Client: An arginine on one helix of the target, an ANR family transcriptional regulator from Enterobacteriaceae, touches both chains of my antibody Fv.

The target is: MKTCLLKHYYKYAHLASKAERLNNYILAEKLWRRAYVFCCDADTEWVSRRLAFCKKYLLRNGVDIK

The starting design is: VH: EVQLVQSGAEVKKPGESLKISCKGSGYTSNKPVIGWVRQMPGKGLEWMGDILPGLSNAYYSEKFKVQVTISADKSISTAYLQWSSLKASDTAMYYCARFIESGPGPSDYWGQGTLVTVSS VL: DIVMTQTPLSLSVTPGQPASISCRSSQSNPDEDIDSYVHWYLQKPGQSPQLLIYEETKRYEGVPDRFSGSGSGTDFTLKISRVEAEDVGVYYCMQEVLNTYTFGQGTKVEIK

Structure prediction before any mutation:
């Protein structure tokens, strides 16, 4: 049995995507982490790829994201 | 039923490394977020950071991000808190907890605590 | 950084009387699109903390209805309508904004 709060997922995924478009990857990573908590299993791989991209971008640009 | 079971108490000297664990069991279909909370003797609770074990994605409070490392091993449902070089000021009770859970409302489960004593 | 300030830090209550604990955040929610929540915990002597109230007003499963929460913006309150002996311990508010969690200093509640 899996529980998904799709309304919250879509809200935070939208905000995360918006932050990415504005090149605010510090904020985008936080928003994708929040979206992950609410996503259905079907969306898990997509969110994980966005999180990995945000982290990789920040590391390449010298941001300490620890 | 969800349970978080922490490793036993530790007595260490300054400069030593340490890795304590938090093993989860009985999870529902939710995606756990495992957090670490410090409580110094006679003091209040302090959030240190958390991890998404499924993604090995850790996040830290500013105060603790250079002091500790948070990690996880999803294959054994275990999260870790570690120090490379302990200080006497690291003496405290350390809790793991689940603060946020996907589902019909938040749930909150705490480990029993791990007492870490660092003294000469 | 957010600071959560609790008052009082210590409270001695006659059994059956009400108690009130205040919590003030140093910042209001800076972005109305991003949710901000305040939760209340009780740590009974020798125990791990336990959730009492989440999202300002919602009682966690199994929490008696003598506990209630209120507030918005920067000011939040936990009330116990009739304090019982089992309510002894340290009460904490905690503010949650995205992936940032901040506890108040705690309020020790005792029976006199």
């Amino acid at each position: 049995m899996k529980t998904c709060l799709l309304k919250h997922y879509y809200k935070y995924a939208h905000l995360a995507s918006k932050a990415e478009r504005l090149n605010n990857y510090i904020l985008a990573e936080k928003l994708w982490r929040r979206a992950y908590v609410f996503c259905c299993d079907a969306d898990t791989e997509w969110v994980s790829r966005r999180l990995a991209f945000c982290k990789k971008y920040l590391l390449r640009n010298g941001v300490d994201i620890k | 039923e969800v349970q978080l079971v922490q490793s036993g108490a530790e007595v260490k000297k300054p400069g030593e490394s340490l890795k304590i664990s938090c093993k989860g069991s009985g999870y529902t279909s939710n995606k756990p977020v495992i957090g670490w909370v410090r409580q110094m003797p006679g003091k209040g609770l302090e959030w240190m950071g958390d991890i998404l074990p499924g993604l090995s994605n850790a996040y830290y409070s500013e105060k603790f991000k250079v002091q500790v490392t948070i990690s996880a091993d999803k294959s054994i449902s275990t999260a870790y808190l570690q120090w490379s070089s302990l200080k006497a000021s690291d003496t405290a009770m350390y809790y793991c907890a689940r603060f946020i859970e996907s589902g019909p409302g938040p749930s909150d489960y705490w480990g029993q605590g791990t007492l870490v004593t660092v003294s000469s | 950084d957010i600071v959560m300030t609790q008052t009082p830090l210590s409270l001695s209550v006659t059994p059956g009387q009400p108690a009130s604990i205040s919590c003030r955040s140093s910042q209001s929610n800076p972005d109305e699109d991003i949710d901000s929540y305040v939760h209340w915990y009780l740590q009974k002597p020798g125990q791990s903390p336990q959730l009492l109230i989440y999202e300002e007003t919602k009682r966690y499963e199994g929490v008696p209805d003598r506990f209630s929460g209120s507030g918005s913006g920067t000011d939040f309150t936990l009330k116990i309508s009739r304090v019982e002996a089992e309510d002894v311990g340290v009460y904490y508010c905690m503010q949650e904004v995205l992936n940032t969690y901040t506890f108040g200093q705690g309020t020790k509640v005792e029976i006199k």

Consultant: That is Arg33. Numbering is sequential along each chain, and residues without VH or VL belong to the target. Every structure and effect on binding here is computed from a model of the interface, not measured.

Client: What does VH L52Q + N57Y do? VH Leu52 rests against Arg33 and Tyr36, and VH Asn57 hydrogen-bonds to Glu29 and Arg33.

Consultant: Predicted affinity is about the same. The glutamine keeps only Tyr36, while the tyrosine bonds to Glu29 and merely leans on Arg33. New VL contacts with Leu31 and Arg34 may compensate.

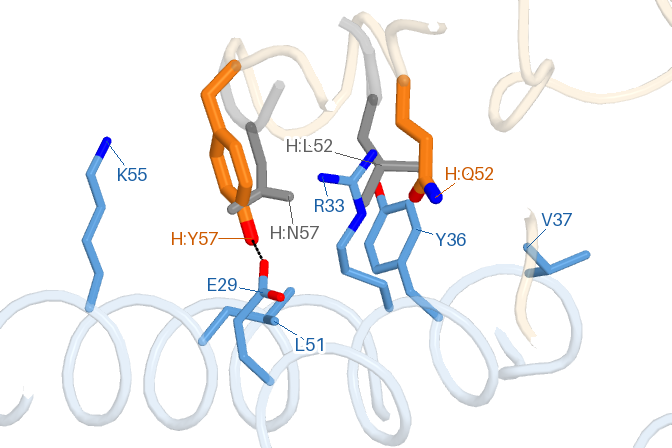
VH L52Q + N57Y near Glu29, Arg33 and Tyr36, with old side chains gray, new ones orange and target residues blue. These views use one predicted model apiece and draw its polar contacts as dashes; a bond that most other predictions lack is treated as absent in the text.

Client: And VH I100W + VL L98E? VH Ile100 grazes Arg34, and VL Leu98 lies against Lys30.

Consultant: This candidate is predicted to diminish binding. The tryptophan finds no steady partner, and the glutamate forms a salt bridge with Lys30, which may not repay the cost of partly burying a charge.

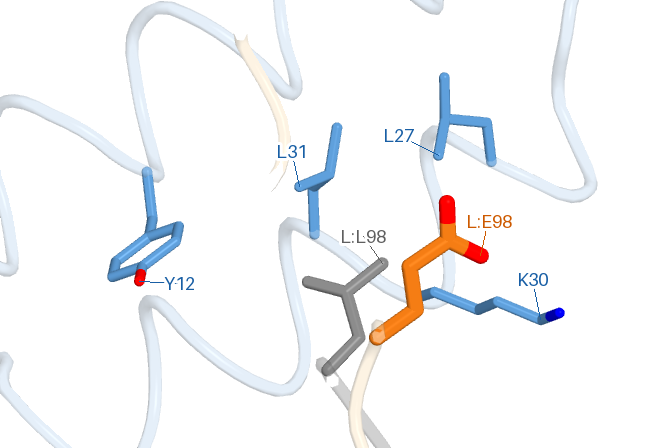
VL L98E beside Leu27, Lys30 and Leu31.

Client: VH L52R + VL I34T replaces the leucine on Arg33 and Tyr36, and an isoleucine brushing Leu27.

Consultant: Predicted affinity is far lower, with no reliable placement of the antibody. Repulsion from Arg33 is plausible, though neither substitution is isolated.

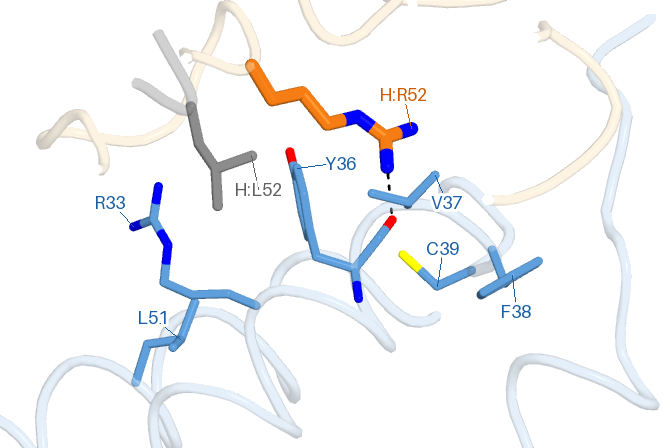
VH L52R near Arg33 and Tyr36.

Client: What about VH S102I + VL N99E? VH Ser102 skims Val37, and VL Asn99 contacts Arg33.

Consultant: Modelled binding hardly moves. The glutamate pairs with Arg33 and Arg34, but salt bridges often gain little over contact with water.

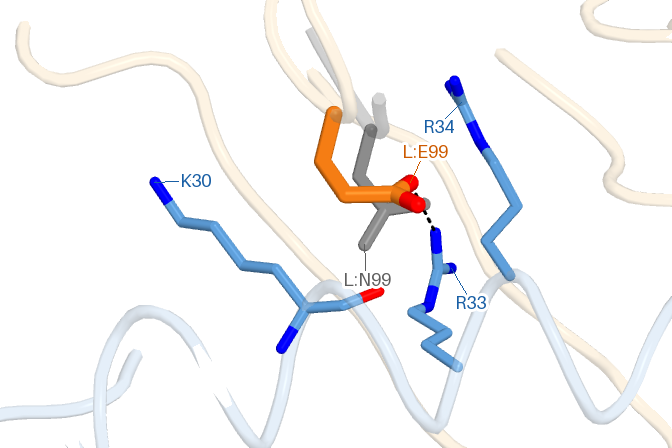
VL N99E beside Arg33 and Arg34.

Client: And VH I100M + S102F, at those marginal contacts with Arg34 and Val37?

Consultant: No real change is predicted, so the start remains the best design so far. The methionine has no lasting contact and the phenylalanine only grazes Lys2 and Leu5, probably too little to matter.

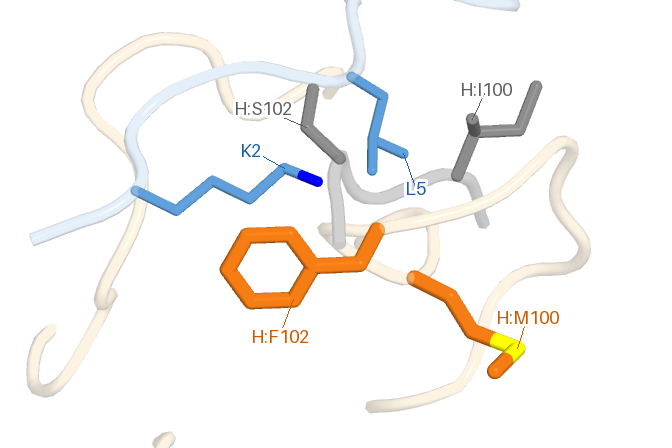
VH I100M + S102F near Lys2 and Leu5, with the old binder laid onto the new pose.

Client: Take VH P104Y + VL D35R. VH Pro104 has no steady contact, while VL Asp35 forms a salt bridge with Lys11 and hydrogen-bonds to Tyr12.

Consultant: The pair is predicted to boost binding, and both carry forward. The tyrosine bonds to Arg33 and lies against Arg34, Val37 and Phe38, whereas the arginine loses the aspartate's contacts. Covering that largely nonpolar patch with a ring probably outweighs the loss.

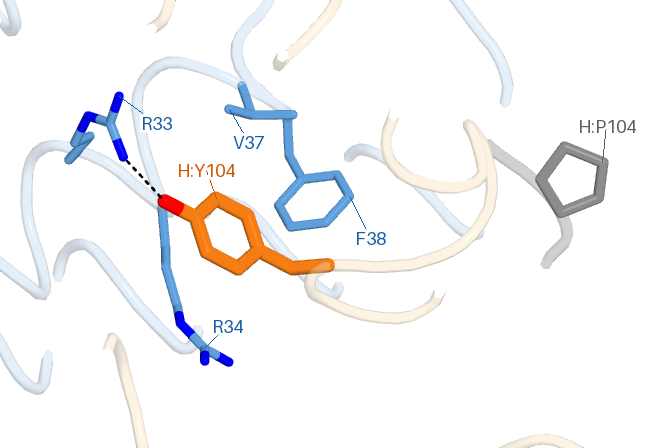
VH P104Y with Arg33, Arg34, Val37 and Phe38, the old binder overlaid on the new pose.

Client: How does VH L55F + VL D33W fare? VH Leu55 now touches Tyr36 and Leu51, and VL Asp33 touches Leu15 and pairs with Lys18.

Consultant: Predicted affinity is lower. The tryptophan spreads over Leu15, Lys18, Ala19, Leu22 and Leu27, and the phenylalanine trades Tyr36 for Ser48. The added surface may not make up for losing the salt bridge and the Tyr36 contact.

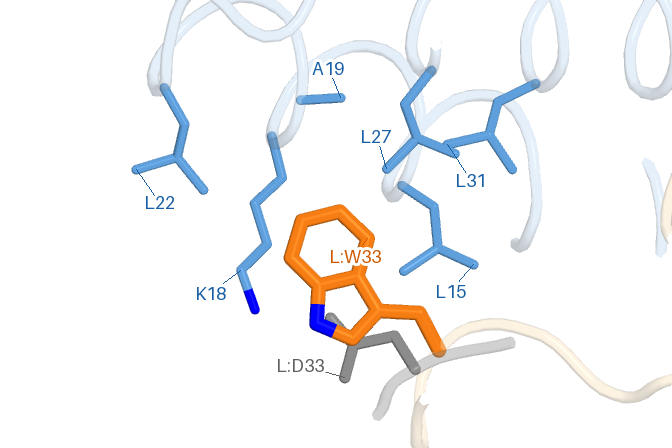
VL D33W near Leu15, Lys18 and Leu22.

Client: And VH L55D + VL D33L, replacing the same two residues?

Consultant: They are predicted to diminish binding greatly, leaving no dependable pose. One possible cause is a carboxylate where leucine met nonpolar surface.

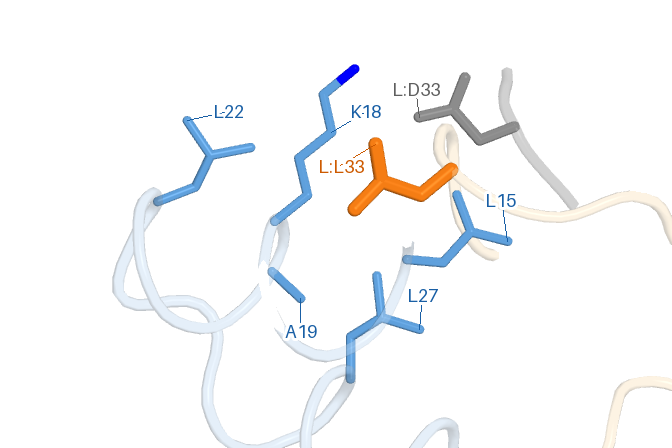
VL D33L near Leu15, Lys18 and Ala19.

Client: Consider VH L52K + VL L98Y. VH Leu52 sits against Arg33, Tyr36 and Val37. VL Leu98 contacts Lys30 and Arg34, with a backbone hydrogen bond to the latter.

Consultant: Computed affinity falls steeply, and no convincing complex emerges. A positive charge again lands beside Arg33, although the bulky tyrosine could also contribute.

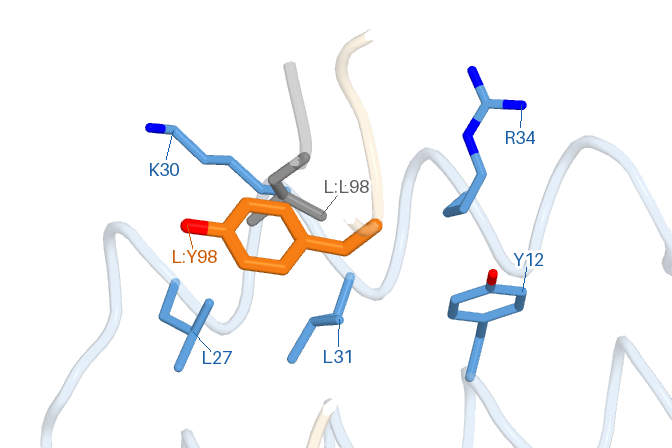
VL L98Y near Lys30 and Arg34.

Client: VL L98D + N99Y changes that same VL leucine and its neighbour, which now rests on Lys30.

Consultant: Predicted affinity is much lower. The aspartate scarcely reaches Lys30, and the new tyrosine settles on Arg34, while VH Tyr104 loses both Arg33 and Arg34. The pair seems to disturb packing around those arginines.

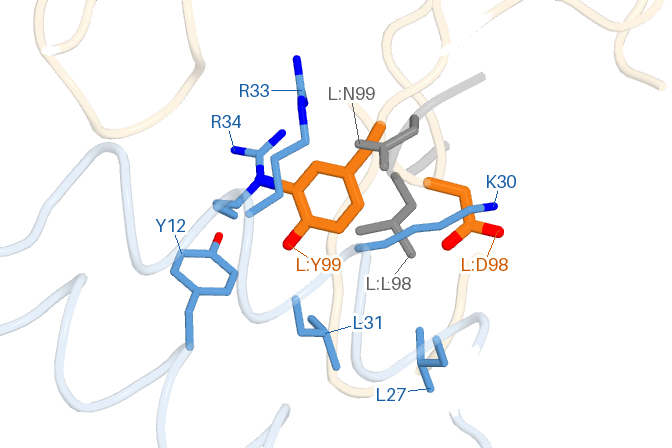
VL L98D + N99Y beside Lys30, Arg33 and Arg34.

Client: What of VH L52N + G54Q? The leucine touches Arg33, Tyr36 and Val37, and the glycine just brushes Tyr36.

Consultant: Expected binding drops sharply, without a trustworthy pose. A short, polar asparagine may be unable to replace the leucine's packing, but this candidate cannot separate the substitutions.

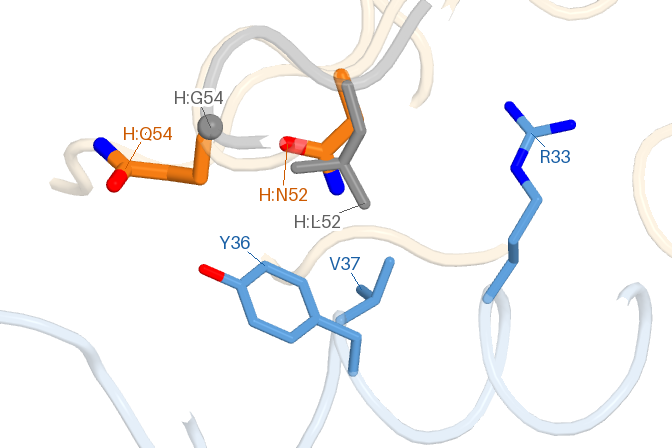
VH L52N + G54Q near Arg33, Tyr36 and Val37.

Client: And VH L55I + VL E96H? VH Leu55 lies on Tyr36 and Leu51, and VL Glu96 has a salt bridge with Arg34.

Consultant: Predicted affinity is higher, making this the best design so far. The isoleucine contacts Tyr36 and Ser48, and the histidine only skims Arg34. VH Asn30 and VH Lys31 both engage Asp41, so a small shift in fit may explain the gain, with neither substitution credited alone.

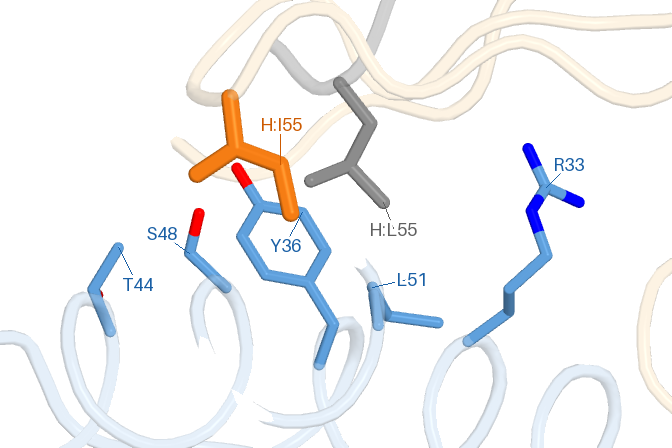
VH L55I among Tyr36, Ser48 and Leu51.

Client: How about VH G54Q + VL R35D? VH Gly54 grazes Tyr36, and VL Arg35 has no stable partner.

Consultant: Together they are predicted to boost binding, and both are kept. The glutamine lies against Tyr36 and hydrogen-bonds to it, while the restored aspartate recovers Lys11 and Tyr12. Both plausibly help, which points to VH L52N as the likelier problem in the earlier pairing.

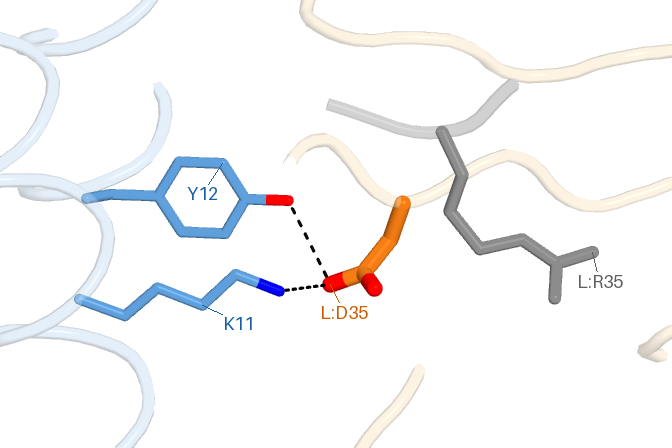
VL R35D with Lys11 and Tyr12.

Client: VH N57G + VL L98T replaces an asparagine hydrogen-bonded to Arg33 and the leucine on Lys30.

Consultant: Against the best design so far, predicted affinity is far lower. The glycine hardly meets Arg33, and the threonine makes a backbone bond to Arg34 but leaves Lys30. Both side chains are probably too small to preserve the old contacts.

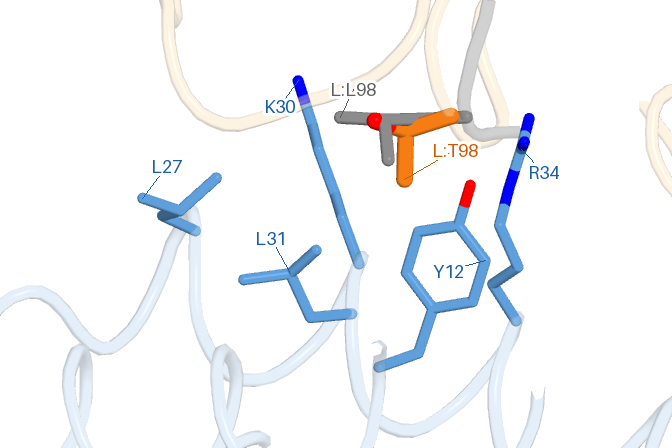
VL L98T near Lys30 and Arg34.

Client: What about VH T28Y + N30Q? Neither current residue holds a steady contact.

Consultant: Predicted binding is essentially unchanged, presumably because neither replacement engages the target either. They are not kept.

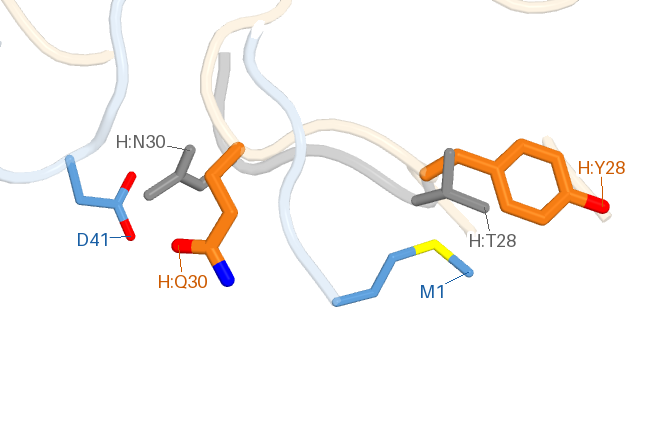
VH T28Y + N30Q with Met1 and Asp41.

Client: And VH K31Y + VL L98F? VH Lys31 touches Tyr36, bonds to the Cys39 backbone and pairs with Asp41. VL Leu98 rests on Lys30.

Consultant: This candidate is predicted to diminish binding. The tyrosine hydrogen-bonds to Asp41 and Thr44, and the phenylalanine reaches Leu27, Lys30, Leu31 and Arg34. The lysine's charge and backbone bond may be worth more than the extra aromatic contact.

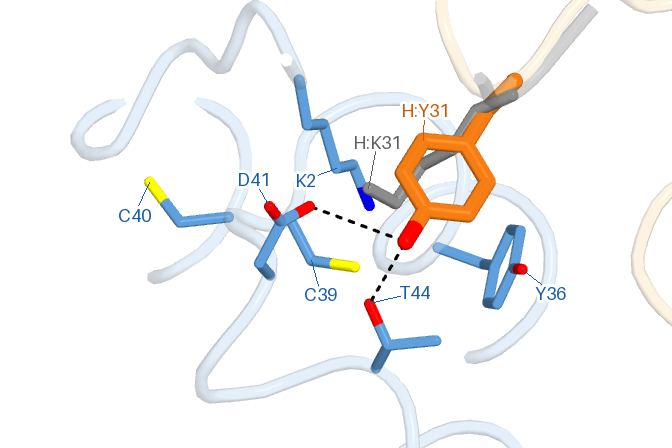
VH K31Y near Tyr36, Cys39, Asp41 and Thr44.

Client: What happens with VH D50P + VL D35I? VH Asp50 pairs with Arg33, and VL Asp35 holds Lys11 and Tyr12.

Consultant: A large loss of affinity is predicted. The proline makes no steady contact, the isoleucine only brushes Lys11 and Tyr12, and VH Leu52 and VH Asn57 also let go of Arg33. Removing two salt bridges is the likely cause, and proline may distort the backbone too.

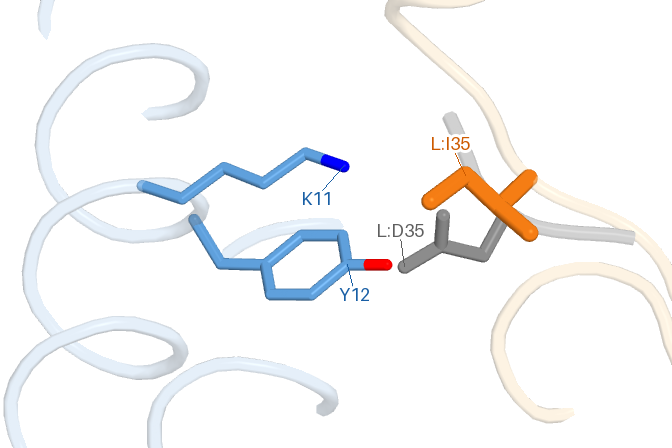
VL D35I beside Lys11 and Tyr12.

Client: Which design is best overall?

Consultant: The one carrying VH G54Q + L55I + P104Y and VL E96H. Its predicted affinity is far higher than the start's, and its interface is modelled with confidence.

Its sequence is: VH: EVQLVQSGAEVKKPGESLKISCKGSGYTSNKPVIGWVRQMPGKGLEWMGDILPQISNAYYSEKFKVQVTISADKSISTAYLQWSSLKASDTAMYYCARFIESGYGPSDYWGQGTLVTVSS VL: DIVMTQTPLSLSVTPGQPASISCRSSQSNPDEDIDSYVHWYLQKPGQSPQLLIYEETKRYEGVPDRFSGSGSGTDFTLKISRVEAEDVGVYYCMQHVLNTYTFGQGTKVEIK

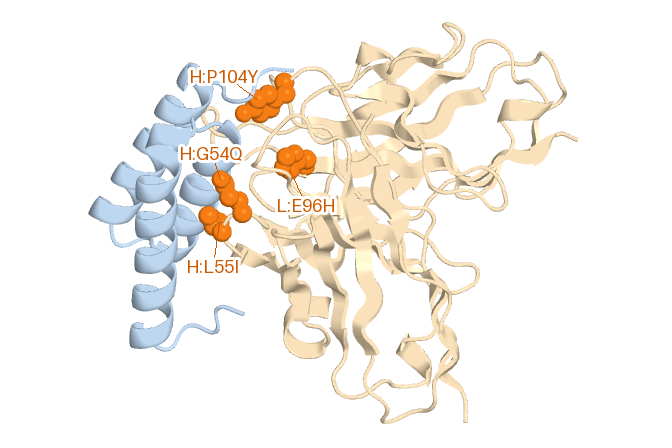
The whole final complex, with the target pale blue, the binder pale orange and side chains that differ from the start as orange spheres.

Client: So what does this target want from a binder?

Consultant: The predictions favor surrounding Arg33 with an acid at VH 50, leucine at VH 52 and a hydrogen-bonding side chain at VH 57. Tyr36 suits glutamine at VH 54 and isoleucine at VH 55. Tyrosine at VH 104 ends up covering Phe38 and Lys2 through Leu5, and leucine at VL 98 lies along Lys30. Complementary charges complete the interface: VH Lys31 with Asp41, VH Glu101 with Arg34, and VL Asp35 with Lys11.

Because the substitutions come in pairs, the cautions are inferences. The predictions disfavor positive charge at VH 52, acids at VH 55 or VL 98, stripping Arg33 of its partners, and giving up a salt bridge at VH 31 or VL 33 for a larger aromatic ring.